# Fitting a minibinder to the GpW protein

The surface covered by this binder had two parts: a largely helical face, where lysines lay beside hydrophobic side chains, and a C-terminal tail rich in arginine and bulky nonpolar residues. Both belonged to the GpW protein from Alphaproteobacteria.

Target sequence: MSISSIIQIGGEDVDINAPCDVVTALKKRLIAVASGSSELIIRMGGEEVTFSKANVTQLKSLIADYEGQCARANGKGRQGRSRRLRFI

Starting 92-residue minibinder: SGEDEMSAEDFARYLRERMGASDEEAEIGEIMMDLFLDYLDRNGMSPDEIRISLEDFVRIFREIIALRKQLSPDELIEMFTEAVLAAAAAAQ

In silico complex, binder last:
Amino acid sequence: MSISSIIQIGGEDVDINAPCDVVTALKKRLIAVASGSSELIIRMGGEEVTFSKANVTQLKSLIADYEGQCARANGKGRQGRSRRLRFI
Amino acid sequence: SGEDEMSAEDFARYLRERMGASDEEAEIGEIMMDLFLDYLDRNGMSPDEIRISLEDFVRIFREIIALRKQLSPDELIEMFTEAVLAAAAAAQ
């Protein structure tokens, strides 16, 4: 059984081995946590972590970690350049 | 030249400094723009393909986040993404 690779982010099942999917799920929930409208519960292997506005910095650190993993999974090394949108 | 080019962090700074946004609003702006850029990457779209004014981008952002207490995070980013793409298509 591969249940150990599946974590729950706000009730959404996400494969921890798919770090880009983890990033997306966490960022979506960060909107609600940062606004104070809800808490985020992450369940992993019987462990449960709760993020709220009070510890949102730790959630941001977790997102940064998975962003690095996502970049490596896509064949990209550490990048020093931000993505940009050019407005007209 | 005459073009504005912004990262998600630049957009948050713009919201704070030029639009009078609260720290919360600017932080949400950073997150939503970051998710929009993620969407473009996942769909093989270049940011350069998105032709939208900063004015329209800010307007759409503010209209959508005004609903943040009524909509799920999934609904917020979906509506934002769809509105930006629609505005960009209309500008073509």
């Amino acid at each position: 059984m591969s249940i150990s690779s599946i974590i729950q982010i706000g009730g959404e099942d996400v494969d921890i081995n798919a770090p880009c999917d983890v990033v997306t799920a966490l960022k979506k929930r960060l909107i609600a946590v940062a606004s104070g409208s809800s808490e985020l519960i992450i369940r992993m292997g019987g462990e449960e972590v709760t993020f709220s506005k009070a510890n949102v910095t730790q959630l941001k650190s977790l997102i940064a970690d998975y962003e690095g993993q996502c970049a490596r999974a896509n064949g990209k090394g550490r990048q020093g350049r931000s993505r940009r949108l050019r407005f007209i | 030249s005459g073009e504005d080019e912004m990262s998600a962090e630049d957009f948050a700074r713009y919201l704070r400094e030029r639009m009078g946004a609260s720290d919360e609003e600017a932080e949400i702006g950073e997150i939503m723009m970051d998710l929009f850029l993620d969407y473009l990457d996942r769909n093989g779209m270049s940011p350069d393909e998105i032709r939208i004014s900063l004015e329209d981008f800010v307007r759409i952002f503010r209209e959508i986040i005004a609903l943040r207490k009524q909509l799920s995070p999934d609904e917020l980013i979906e509506m934002f993404t769809e509105a930006v793409l629609a505005a960009a298509a209309a500008a073509q």

The binder laid its second helix across the helical face and held the tail with loops and nearby side chains. Each variant was built on the best design so far, which we will call the template. All structures and outcomes here came from computation, and no affinity was measured.

## Helix 2 and the surrounding loops

D41W, in the binder's second helix, came out ahead in the prediction. The aspartate had formed a salt bridge with target R83, whereas the tryptophan rested against target N74 and K76. Next door, binder R42 gained hydrogen bonds to target T24 and the backbone of C20. A broad ring probably covered this patch better than a small acid could. This variant became the template.

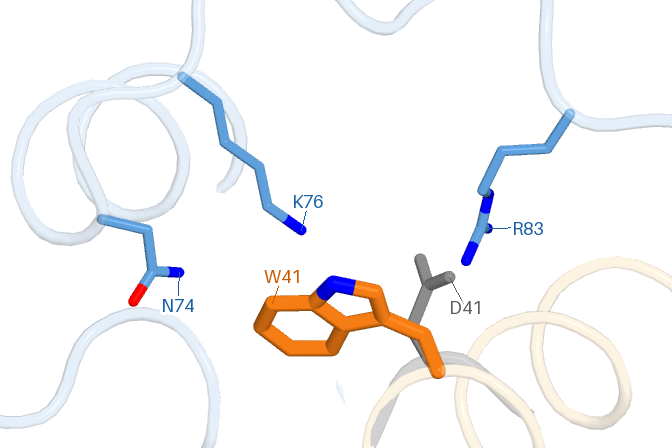
D41W beside target N74, K76 and R83, with the old side chain gray, the new one orange and target residues blue. Dashes in these pictures mark polar contacts in a single prediction; the discussion ignores those that don't recur across predictions.

R68K, in a binder loop, was predicted to be damaging. The lysine sat closer to target S35 than the arginine had, and binder D38 regained a salt bridge with target R83, but binder L35 and D38 both lost hold of target T24. Those losses may have outweighed the gains, and R68 stayed.

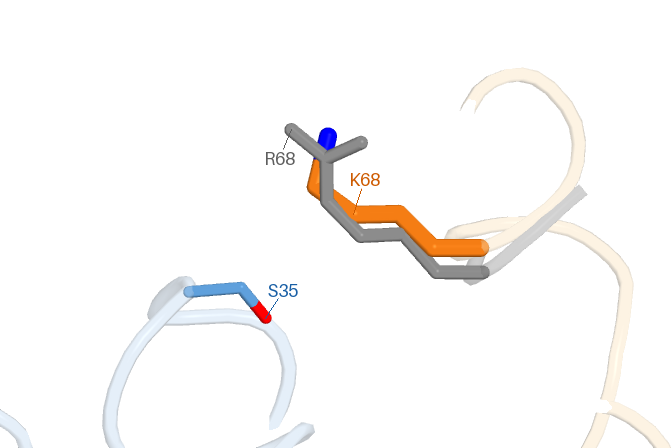
R68K near target S35.

G2Y/M6V/I31Q fell far behind in the prediction. The tyrosine only grazed target R86, and the valine kept the methionine's contacts with the tail, although binder D4 lost its backbone hydrogen bond to target F87. In helix 2, the isoleucine had nestled among target K27, L30 and I31, while the glutamine reached only L30. A polar amide in that greasy spot was a plausible culprit, but the changes were not tested separately.

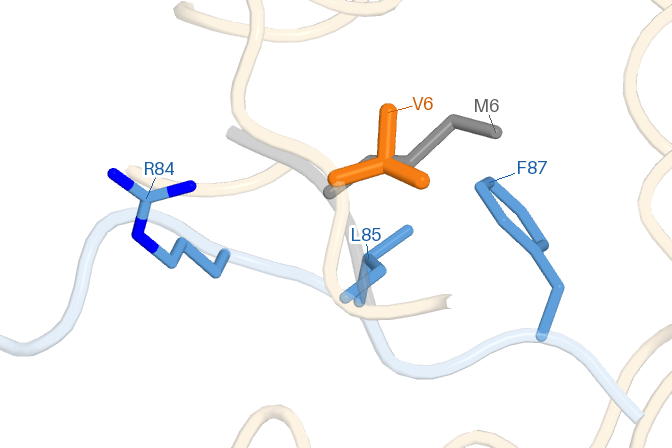
M6V with target R84, L85 and F87.

D34S, in helix 2, was predicted to be advantageous. The aspartate had bridged to target K27 and R83, but it also lay near the negative charge of target E67. Serine made a simple hydrogen bond to K27, and binder D38 gained a salt bridge to that lysine. A small neutral group perhaps fitted better among so many charges. The template now carried D41W/D34S.

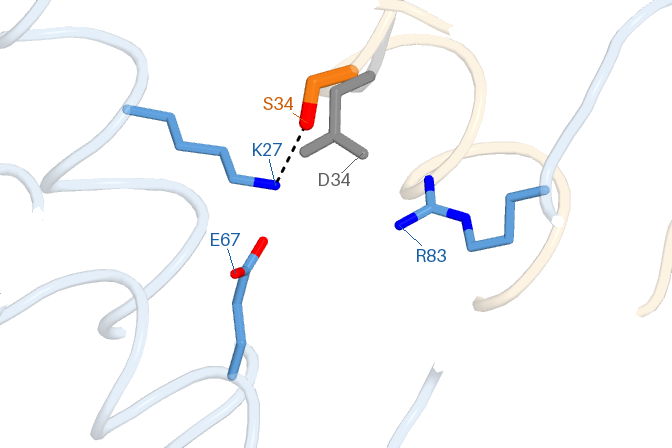
D34S among target K27, E67 and R83.

## The end of the tail and the middle of helix 2

With A91N, near the binder's C-terminus, the prediction stayed level. The alanine had no lasting contact with the target, and the asparagine touched target I88. That added contact brought no evident benefit, so it was not kept.

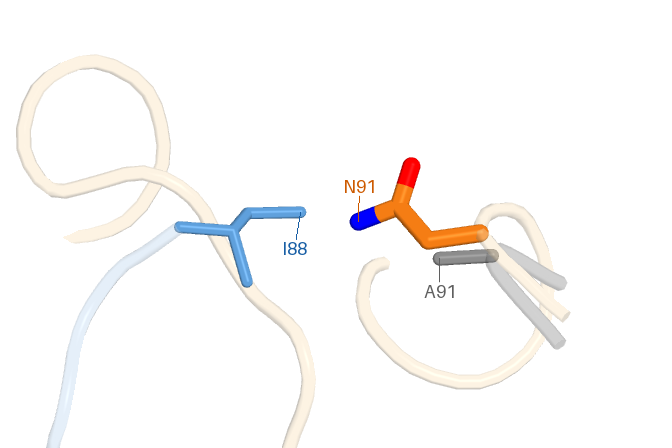
A91N near target I88.

S53K was predicted to be tolerated. Serine and lysine at this loop position both leaned against target I88, so the added length and charge apparently mattered little. The template kept its serine.

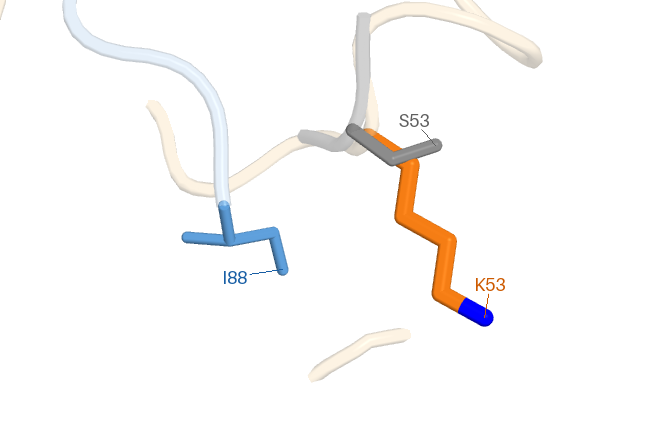
S53K beside target I88.

For E9A/S34D/S53Y, the prediction was severe damage, and the variant was dropped. Binder position 9 stayed clear of the target, and the tyrosine met target I88 as the serine had. The restored aspartate bridged again to target K27 and R83, while binder R42 lost a salt bridge to target D21. This agreed with the earlier preference for S34, though the other changes may have contributed.

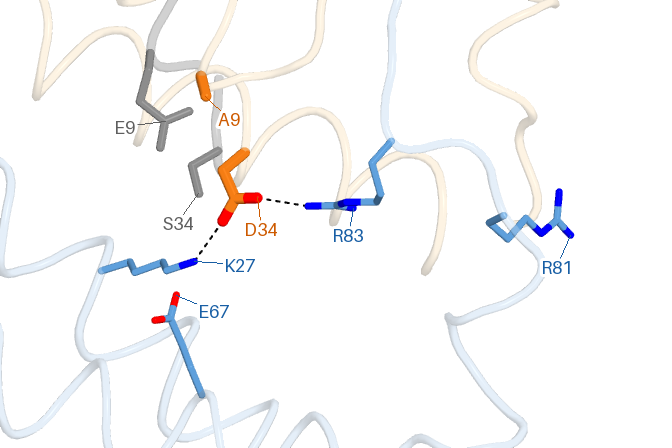
S34D and E9A, with target K27, E67, R81 and R83.

## The N-terminal loop and the helical face

D4P/E5K/I50T came out even in the prediction and was not adopted. Proline preserved the backbone hydrogen bond to target F87. Lysine brought a like charge near target R86, but binder E3 formed a salt bridge with that arginine. Threonine made only slight contact with target L85, where isoleucine had fitted closely, and binder P47 moved against it. Neighbouring residues seemed able to compensate.

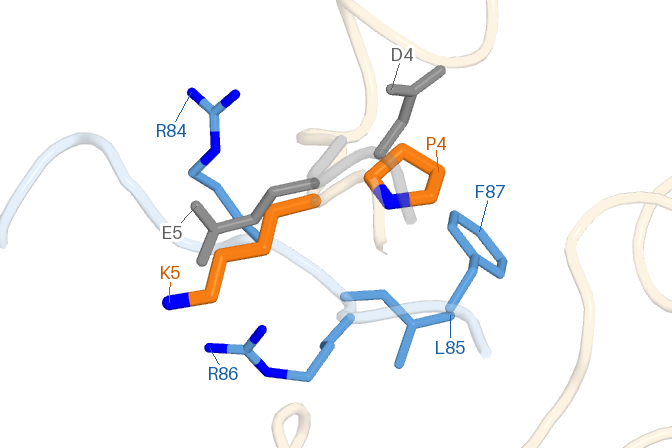
E5K and D4P along target R84, L85, R86 and F87.

E3D/S7T/S34D came out behind in the prediction and was set aside. D3 gained contact with target R86, and T7 sat closer to target R84 than the serine had. D34 again traded serine's hydrogen bond for salt bridges to target K27 and R83, lying near target E67, and binder D38 lost its bridge to K27. The acid at 34 was again a suspect, though not the only one.

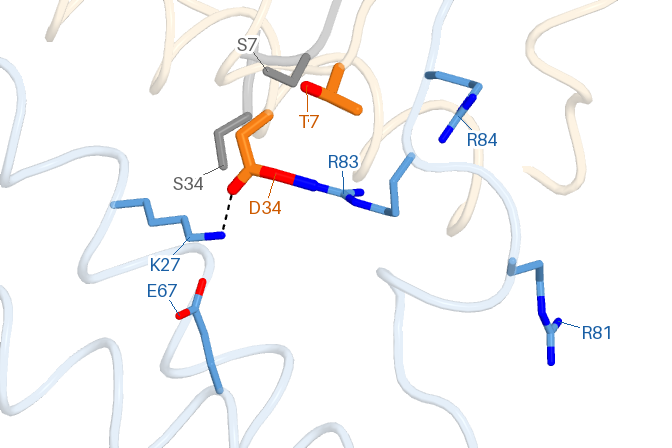
S34D and S7T, with target K27, E67, R81, R83 and R84.

In helix 4, P73Q was predicted to be tolerated. Proline had touched target K28 and I31. Glutamine kept only K28, but binder I77 picked up target I31, which may have balanced the loss. P73 remained.

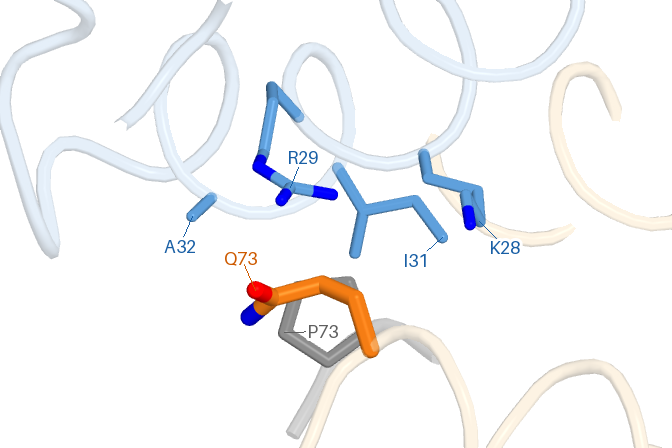
P73Q facing target K28, R29, I31 and A32.

M6F made no real difference to the prediction and was not carried forward. Like methionine, phenylalanine lay against target F87 and kept the backbone hydrogen bond to target L85. Either hydrophobic side chain seemed adequate in this loop.

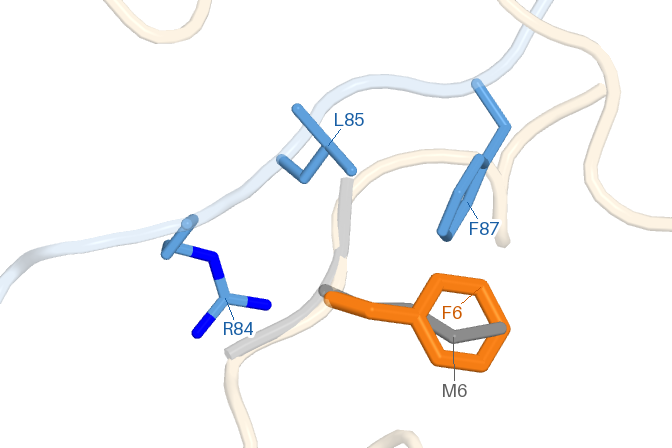
M6F with target R84, L85 and F87.

## Along helix 2 and its neighbours

The prediction put G2D/W41D/R42E behind the template, which stayed as it was. Binder position 2 had no stable contact either way. W41 had been covering target C20, C70, N74, K76 and Q79, and aspartate offered only its old salt bridge to R83. R42 had engaged target C20, D21 and T24, whereas glutamate merely brushed T24. Both losses probably mattered, but their shares could not be separated.

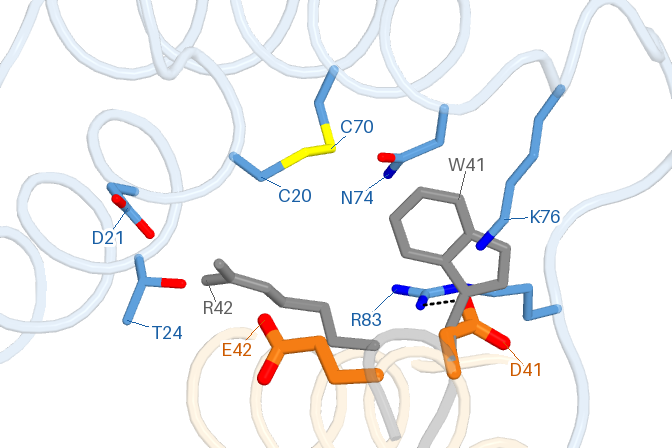
W41D and R42E, with target C20, D21, T24, C70, N74, K76 and R83.

E24N/K69N/I77V was predicted to be advantageous and became the template. In helix 2, the glutamate had rested against target S35, and the asparagine instead hydrogen-bonded to the backbone of target A34. Binder position 69 had no lasting contact before or after, and valine in helix 4 touched target K28 just as isoleucine had. The new hydrogen bond was a possible explanation, although no variant isolated it.

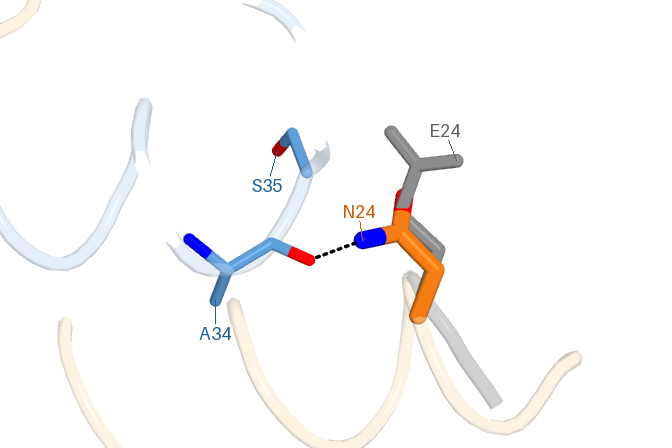
E24N near target A34 and S35.

## The tail and the charged contacts

L54M, in helix 3, was predicted to be tolerated. Methionine took over leucine's contact with target F87, one flexible nonpolar chain apparently serving as well as the other. The template retained L54.

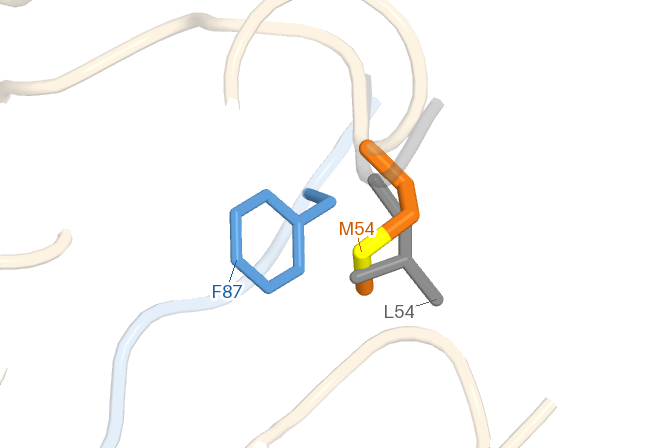
L54M against target F87.

D10T/E27N/D38L came out far behind in the prediction and was discarded. Threonine lost a faint contact with target R84. In helix 2, N27 gave up the glutamate's salt bridge to target K60 and its contact with A34, and L38 exchanged a salt bridge to target K27 for contact with V23. Removing these acids from a lysine-bearing face probably explained much of the drop, though no single change could be blamed.

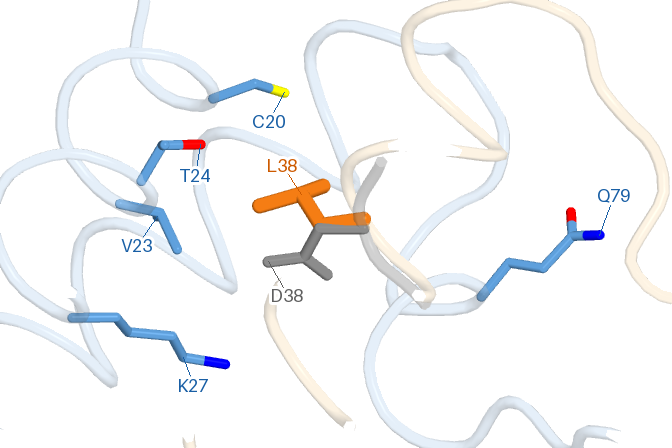
D38L among target C20, V23, T24, K27 and Q79.

E5S/F57L/D74R was predicted to be damaging and was not kept. Serine gained hydrogen bonding to target R84 but lost the salt bridge to R86. In helix 3, leucine still reached target F87 but no longer L85. In helix 4, arginine replaced the aspartate's salt bridges to target K28 and R29 with glancing contacts at E12 and K28. Any of these losses could have contributed.

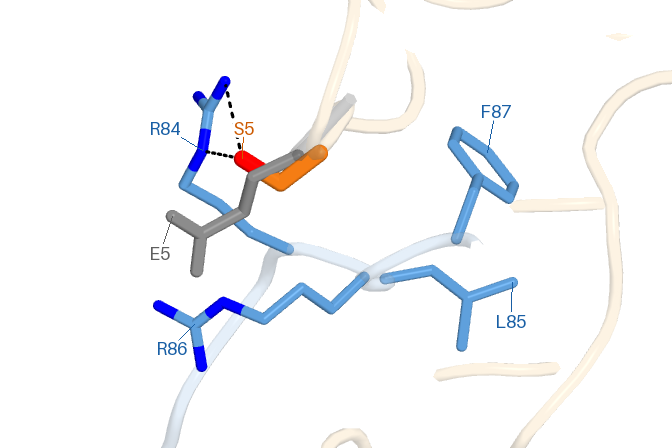
E5S along target R84, L85, R86 and F87.

## What this surface asked for

The best design carried E24N/D34S/W41 in helix 2, the last arising from D41W, together with K69N/I77V. It came out far ahead of the start in the prediction, with a confidently modelled interface.

Final sequence: SGEDEMSAEDFARYLRERMGASDNEAEIGEIMMSLFLDYLWRNGMSPDEIRISLEDFVRIFREIIALRNQLSPDELVEMFTEAVLAAAAAAQ

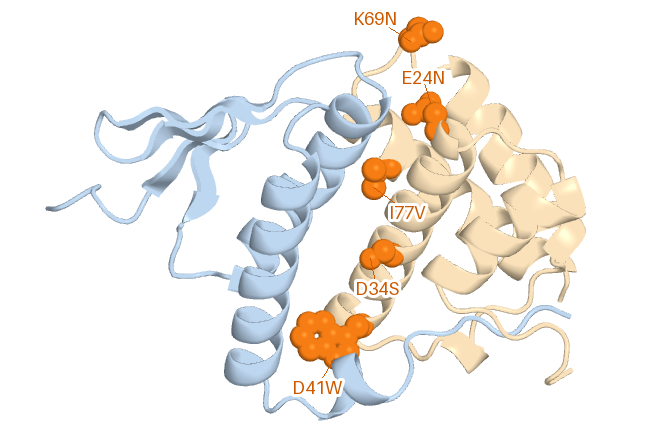
The final complex, with the target pale blue, the binder pale orange and side chains that differ from the start as orange spheres.

On the helical face, the predictions favored a large aromatic at binder position 41, over target C20, C70 and N74, and a small neutral residue at 34, beside target K27. Single changes supported both. Grouped changes suggested a hydrophobic residue at 31, arginine at 42, asparagine at 24, and acids at 27, 38 and 74, facing target K60, K27 and K28/R29 respectively.

Along the tail, the favored design made backbone hydrogen bonds from binder positions 4, 6 and 52, and surrounded target L85 and F87 with nonpolar side chains, including M6, I52, L54 and F57. Hydrophobic swaps at 6 and 54 were tolerated.

The predictions argued against an aspartate at 34 or 41, lysine in place of R68 and, less certainly, a polar residue at 31 or removal of the acids facing the lysines. They favored charge pairs only in particular places, since both single changes that improved the design gave up a salt bridge.